Minibinder variants against a GIY-YIG nuclease family protein

The site on this alphaproteobacterial GIY-YIG nuclease family protein posed a problem of mixed chemistry. A phenylalanine and a leucine sat on a helix among arginines, asparagines and threonines, so a binder faced greasy, polar and charged groups side by side.

Target sequence: MPREARKAAVNAYKDRAVEAGIYAIRCAATGETWVGGAPDLPAIRNRLWFTLRLGTNTHRTLQDAWNRHGADAFAFEIVERLDEEASGYVRDRAMREHLTRWADRLGAVRI

Starting minibinder, 71 residues: SKLTREEYKKKTGDIFYEFMKEEYSQGFSLAEIKKKPKELLQEIKDLMSDEEFSRMKEVRDESIEEFLAAN

Predicted starting complex, target first:
């Protein structure tokens, strides 16, 4: 990417609305799935991978599976984006409701 | 197999560096990128001893300096 185009993209990105939603983490080696909700989906992916790589993720079954199967077995997927105009309590409530539905639908561990 | 002290420091430093690289590629500002590794380590402080926390802070700060110098 040209330097000028990259800088323009970075500046536009700073003013963007934050993407809230439901994500899934899947281990290809076992078929295990974990789901969670976050107010900023790109940020939560980076945080999860950081803590998993460091060995300090607090979700024990996820960390154990990561340690056993390695980073290459794991994928992060956005399964649903929530309304970006909603915020605060309204968004938090919707996120909990949708997280429950996705966990049931996917047979996933809630994190 | 077991890591030497230097290998552990490099592995841990690379983890911080990769985090900042991912943030940068997603368009976060350098000011935000400098702050996030500090917040993250503070959040997991209770999962390690005070000595391990202090050591990891040094590695984190070195990785931040290295990242800023490269970008």
């Amino acid at each position: 990417m040209p330097r000028e185009a990259r800088k323009a993209a970075v500046n536009a990105y700073k003013d963007r609305a934050v993407e809230a939603g439901i994500y899934a983490i899947r281990c290809a080696a076992t078929g295990e799935t974990w789901v969670g909700g976050a107010p900023d989906l790109p940020a939560i992916r980076n945080r999860l991978w950081f803590t998993l790589r460091l060995g300090t993720n607090t979700h024990r079954t996820l960390q154990d599976a990561w340690n056993r199967h390695g980073a290459d077995a794991f994928a992060f997927e956005i399964v649903e984006r929530l309304d970006e105009e909603a915020s605060g309590y309204v968004r938090d409530r919707a996120m909990r409701e949708h997280l429950t539905r996705w966990a049931d639908r996917l047979g996933a561990v809630r994190i | 197999s077991k890591l030497t002290r230097e290998e552990y420091k490099k592995k841990t430093g690379d983890i911080f560096y990769e985090f900042m690289k991912e943030e940068y590629s997603q368009g976060f500002s350098l000011a935000e990128i400098k702050k996030k590794p500090k917040e993250l380590l503070q959040e997991i402080k209770d999962l390690m001893s005070d000595e391990e926390f202090s050591r990891m802070k040094e590695v984190r700060d070195e990785s931040i300096e290295e990242f800023l110098a490269a970008n």

All structures were modelled, and all effects on binding were estimates untested by experiment.

1. Ser29→Gln + Glu43→Arg changed a binder loop residue with no steady target contact and a helix 2 glutamate salt-bridged to target Arg47. Basically, the pair pushed predicted binding sharply downward. No reliable pose emerged. Repulsion between the two arginines was plausible, although the mutations were not separated.

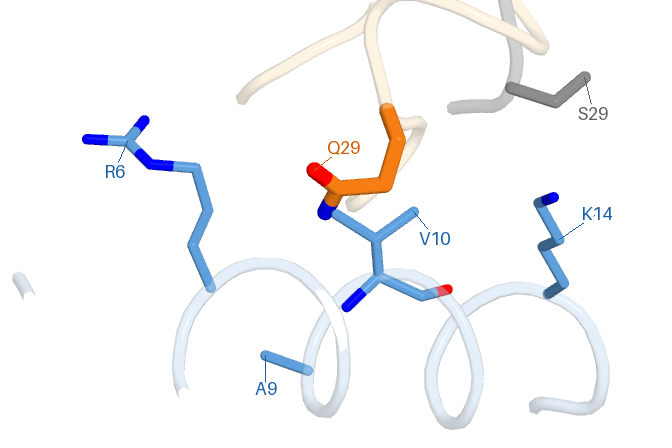
Ser29→Gln is overlaid on the earlier pose, with the old side chain gray, the new one orange, and target Arg6, Ala9, Val10 and Lys14 blue. In every panel, a dashed line is a polar contact in that particular model; the description keeps to bonds found in a majority of the models.

2. Gln26→Asp + Leu47→Asn replaced a helix 1 glutamine that grazed target Tyr13 and Pro42, and a helix 2 leucine resting on target Thr56. With this candidate, binding was expected to decrease greatly relative to the running best, still the starting design. Its placement was uncertain. Both side chains may have been too short or polar for their neighbours.

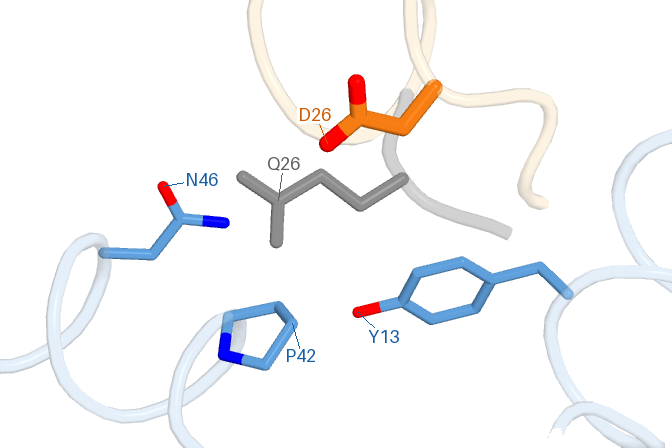
Gln26→Asp is shown with target Tyr13, Pro42 and Asn46.

3. Glu22→Asp + Gly27→Ser shortened a helix 1 residue lying against target Asn46 and enlarged a loop glycine that brushed target Val10 and Tyr13. The pair likely made a much looser binder, by prediction. No dependable complex formed in the model. Aspartate's poorer helix propensity or the loss of glycine's flexibility could have contributed.

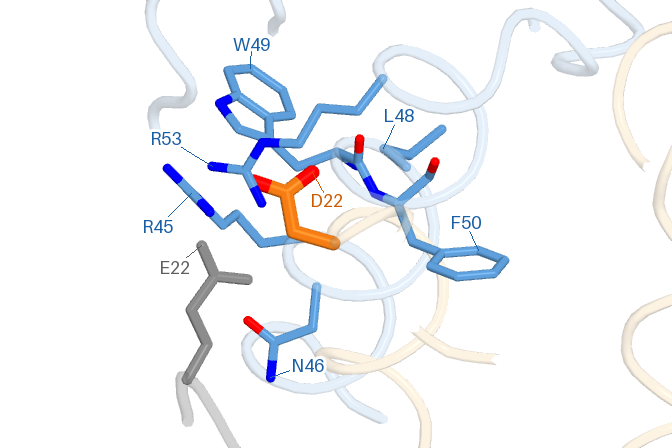
Glu22→Asp is overlaid on the earlier pose near target Arg45, Asn46, Trp49 and Phe50.

4. Glu23→Arg + Gln26→Asn altered two helix 1 residues, one hydrogen-bonded to target Asn46 and the other skimming target Tyr13 and Pro42. The mutations pushed computed binding downward. Binder Arg23 only grazed Asn46, Asn26 had no steady partner, and the pose shifted. Binder Glu43 traded its salt bridge with target Arg47 for a hydrogen bond to Asn46, and new packing elsewhere apparently failed to compensate.

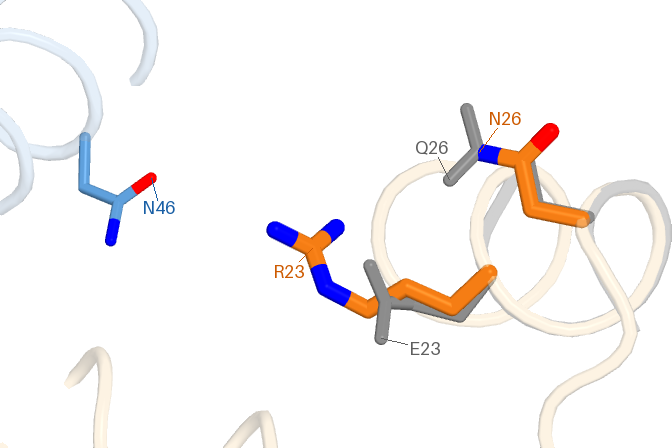
Glu23→Arg + Gln26→Asn is shown beside target Asn46, with the old binder overlaid on the new pose.

5. Phe19→Met + Glu22→Gln removed a helix 1 ring seated on target Asn46 and Phe50, and neutralized the glutamate beside Asn46. Once this candidate was considered, binding was expected to fall far below the running best. The binder could not be placed with confidence. Flexible methionine may have been a poor substitute for a flat ring.

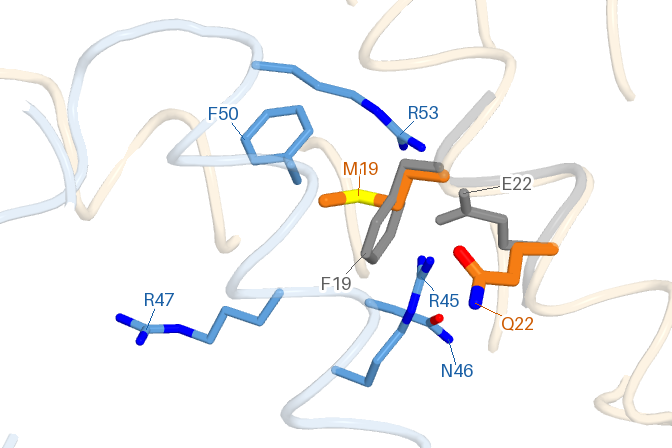
Phe19→Met + Glu22→Gln is overlaid on the earlier pose near target Asn46, Arg47 and Phe50.

6. Glu43→Gly deleted the helix 2 side chain paired with target Arg47. The modelled binder was neither appreciably tighter nor looser, and the mutation was not kept. In a shifted pose, the Gly43 backbone hydrogen-bonded to Arg47, binder Lys11 reached target Leu54, and binder Phe19 exchanged target Asn46 for Trp49. Gains seemed to balance losses, suggesting that this salt bridge was replaceable.

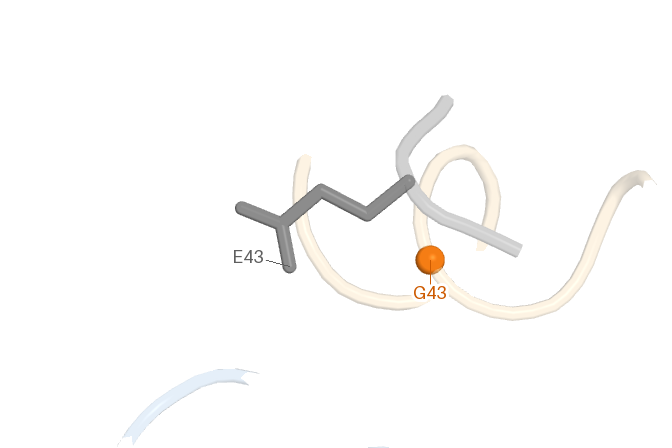
Glu43→Gly is shown with the old binder overlaid on the new pose and no target residue close enough to draw.

7. Phe19→Ile changed only the ring that lay against target Asn46 and Phe50. It drove predicted binding steeply downward. The binder took a different pose, in which Ile19 scarcely reached target Arg53. Hydrophobicity alone seemed insufficient, since a β-branched side chain lacks phenylalanine's reach and broad face.

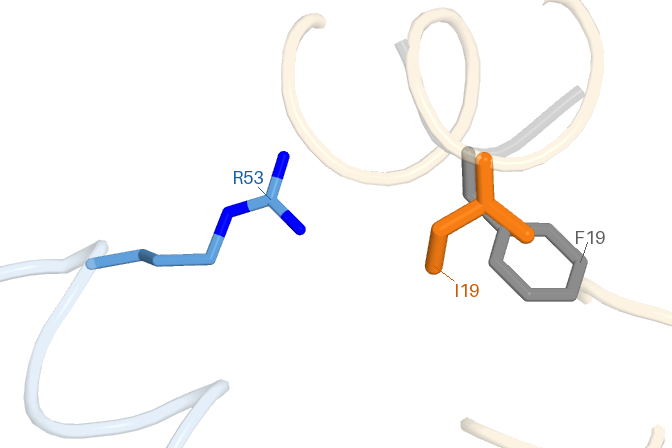
Phe19→Ile is shown near target Arg53, with the old binder overlaid on the new pose.

8. Phe19→Ser + Glu22→Trp replaced both helix 1 residues packed against target Asn46, the first also touching Phe50. Binding was expected to decrease relative to the running best. In a different pose, Ser19 hydrogen-bonded to Asn46, while Trp22 lay against target Arg45, Phe76 and Ile78. That alternative patch apparently did not repay the loss of the original packing.

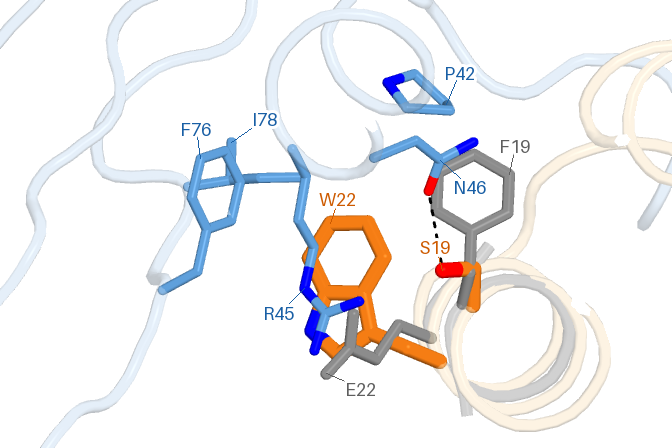
Phe19→Ser + Glu22→Trp is shown in the new pose with target Arg45, Asn46, Phe76 and Ile78.

9. Glu22→Gly removed a side chain that leaned on target Asn46. This made a tighter binder by prediction, and it became the running best. Gly22 hardly met Asn46, but binder Gln26 now packed against target Pro42 and hydrogen-bonded to its backbone. Removing the glutamate may have let this part of helix 1 settle closer.

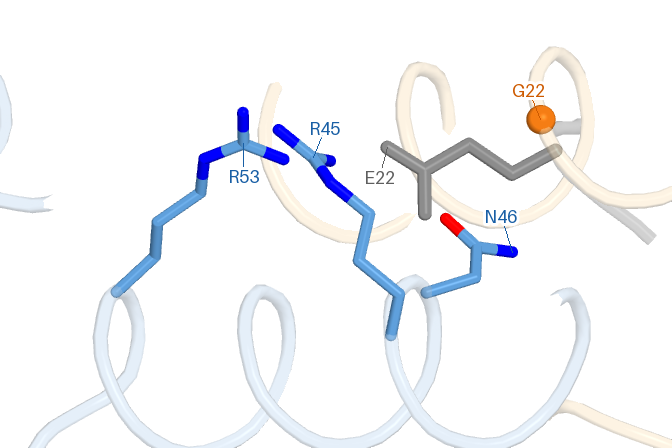
Glu22→Gly is shown with target Arg45, Asn46 and Arg53.

10. Phe19→Pro + Leu47→Ser replaced the leucine on target Thr56 and the phenylalanine on target Asn46 and Phe50, whose backbone also hydrogen-bonded to Asn46. The pair pushed modelled binding far downward, with no trustworthy pose. Proline probably distorted helix 1, and both mutations gave up nonpolar surface.

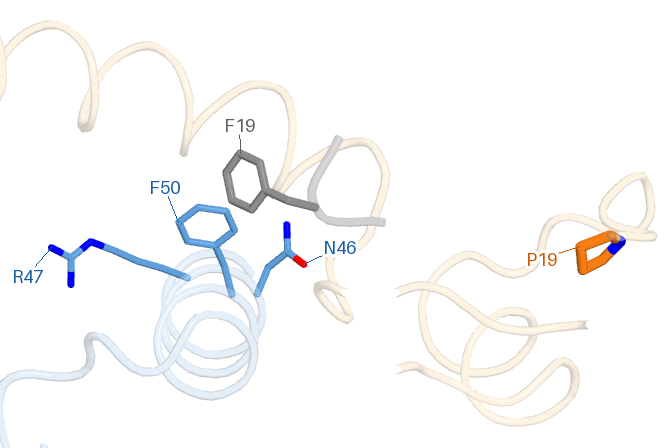
Phe19→Pro is overlaid on the earlier pose near target Asn46, Arg47 and Phe50.

11. Gly22→Thr + Asn71→His changed the glycine grazing target Asn46 and the binder's terminal residue, which had no steady partner. Binding was expected to increase, and both mutations were carried forward. Thr22 packed against Asn46, binder Phe28 gained contact with target Ala43, and His71 stayed unengaged. The contacts pointed to a compact, neutral threonine fitting well, though its effect was not isolated.

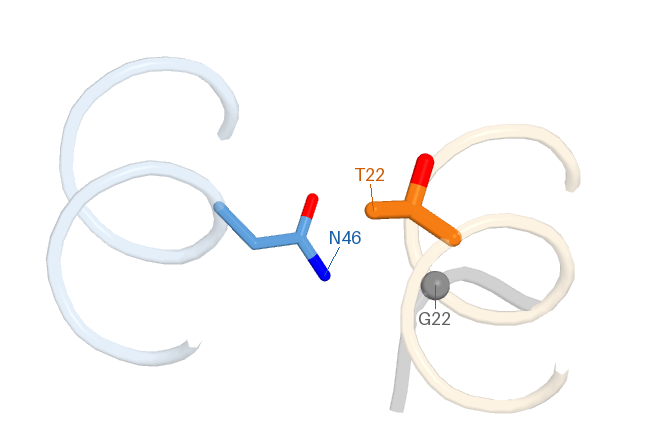
Gly22→Thr is shown beside target Asn46.

12. Gln26→Glu charged a residue that now rested on target Pro42, hydrogen-bonded to that proline's backbone, and used its own backbone to bond with target Arg16. The computed result was a much looser binder with no reliable placement. Glutamate cannot donate a side-chain hydrogen bond to a backbone carbonyl, which probably explained the cost despite its similar shape.

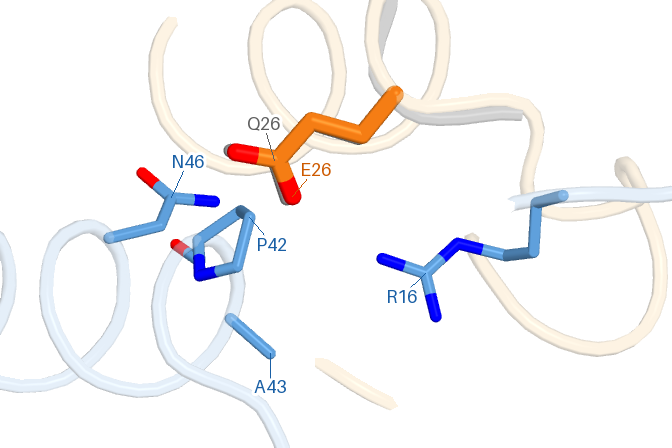
Gln26→Glu is overlaid on the earlier pose near target Arg16, Pro42, Ala43 and Asn46.

13. Phe28→Leu + Leu47→Phe altered the loop ring lying on target Arg16 and Ala43, and the leucine on target Thr56. The exchange moved predicted binding downward. Leu28 engaged target Arg6 and Tyr13, binder Tyr24 also reached Arg6, and Phe47 met target Thr58. Binder Gln26 lost its Arg16 bond and Pro42 packing, which may have outweighed those gains.

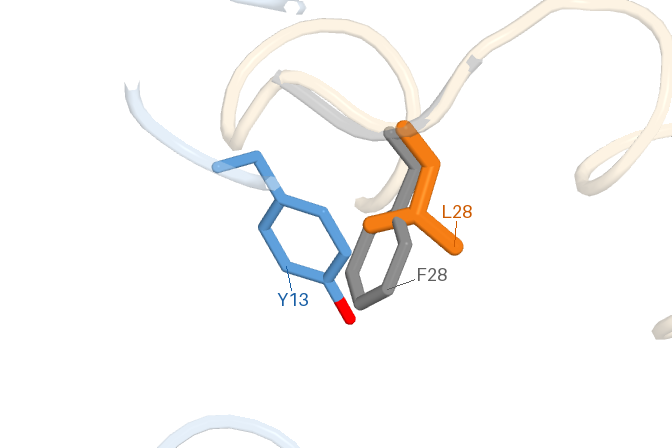
Phe28→Leu is shown near target Tyr13, with the old binder overlaid on the new pose.

14. Lys36→Ile + Ile44→Arg changed two helix 2 residues, the first without steady contact and the second against target Thr56. Binding was expected to increase, and this candidate became the running best. In a shifted pose, Ile36 packed against target Arg47, while Arg44 stretched across target Thr51, Thr56 and Thr58 and hydrogen-bonded to the Thr56 backbone. Binder Phe16, Phe19 and Leu47 gained target Leu54, Arg47 and Arg60, respectively. Broader packing seemingly outweighed losses that included binder Glu43's salt bridge, but neither mutation could be credited alone.

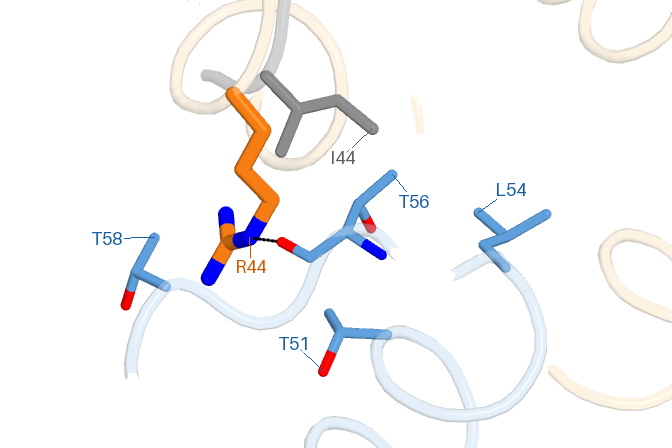
Ile44→Arg is shown with target Thr51, Leu54, Thr56 and Thr58.

15. Glu23→Gln neutralized the helix 1 residue that now formed a salt bridge with target Arg47. The predicted binder was about as tight as the running best, which was retained. Gln23 only brushed target Asn46, and binder Ile36, Arg44 and Leu47 lost some packing. The contacts did not explain why this cost so little.

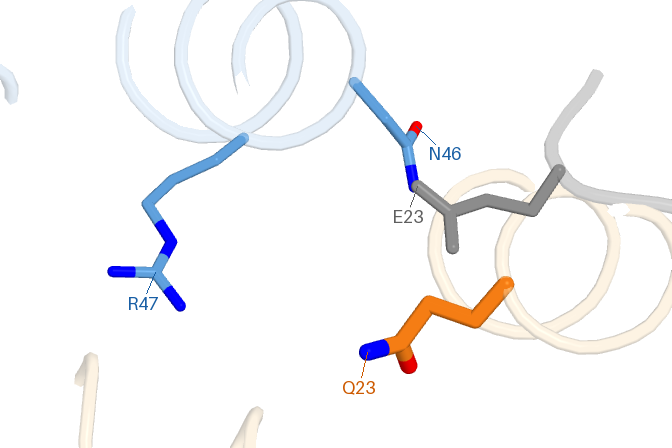
Glu23→Gln is shown with target Asn46 and Arg47.

16. Ile15→Glu replaced a helix 1 residue nestled against target Phe50, Arg53 and Leu54. Basically, it pushed computed binding far downward, leaving no credible pose. Burying a carboxylate against this greasy patch probably cost more than pairing with Arg53 could return.

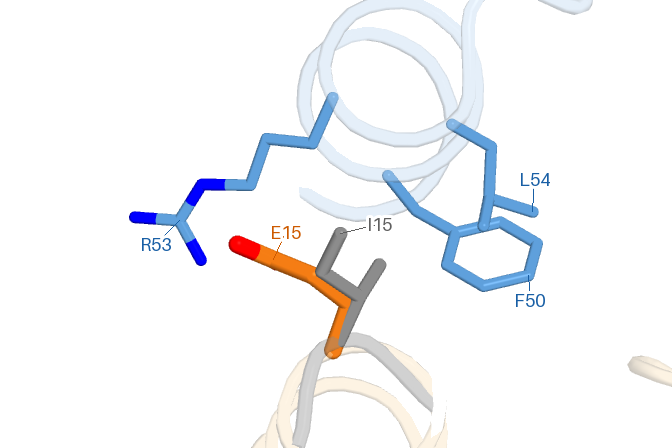
Ile15→Glu is overlaid on the earlier pose near target Phe50, Arg53 and Leu54.

The overall best was candidate 14, carrying Glu22→Thr + Lys36→Ile + Ile44→Arg + Asn71→His. It was predicted to bind far better than the start, with a confidently modelled interface.

Final sequence: SKLTREEYKKKTGDIFYEFMKTEYSQGFSLAEIKKIPKELLQERKDLMSDEEFSRMKEVRDESIEEFLAAH

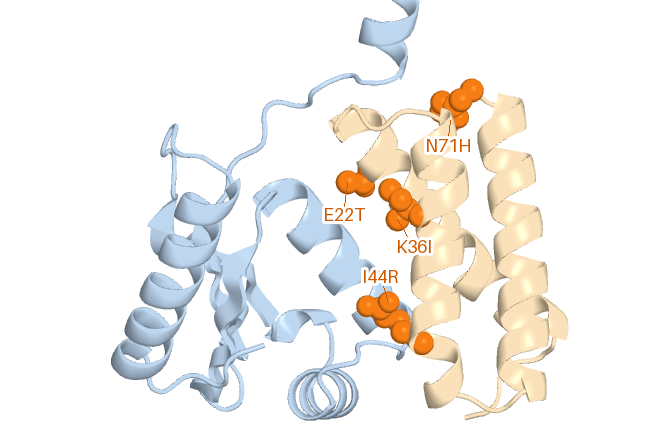
The final complex shows the target in pale blue, the binder in pale orange, and side chains differing from the start as orange spheres.

The predictions favored a hydrophobic helix 1 face over target Phe50 and Leu54, built from binder Ile15, Phe16 and an aromatic Phe19, with support from Leu40 and Met56. Further along, they favored a small neutral residue at binder position 22 beside target Asn46, a glutamine at 26 donating to the target Pro42 backbone, and probably phenylalanine at 28. On helix 2, they favored nonpolar Ile36 against target Arg47 together with a long, hydrogen-bonding Arg44 across the target threonines, while keeping Leu47. Individual salt bridges to target Arg47 appeared dispensable. The predictions disfavored glutamate at binder position 15 or 26, every tested candidate lacking the Phe19 ring and, on paired evidence only, arginine at 23 or 43 and small polar residues at 47.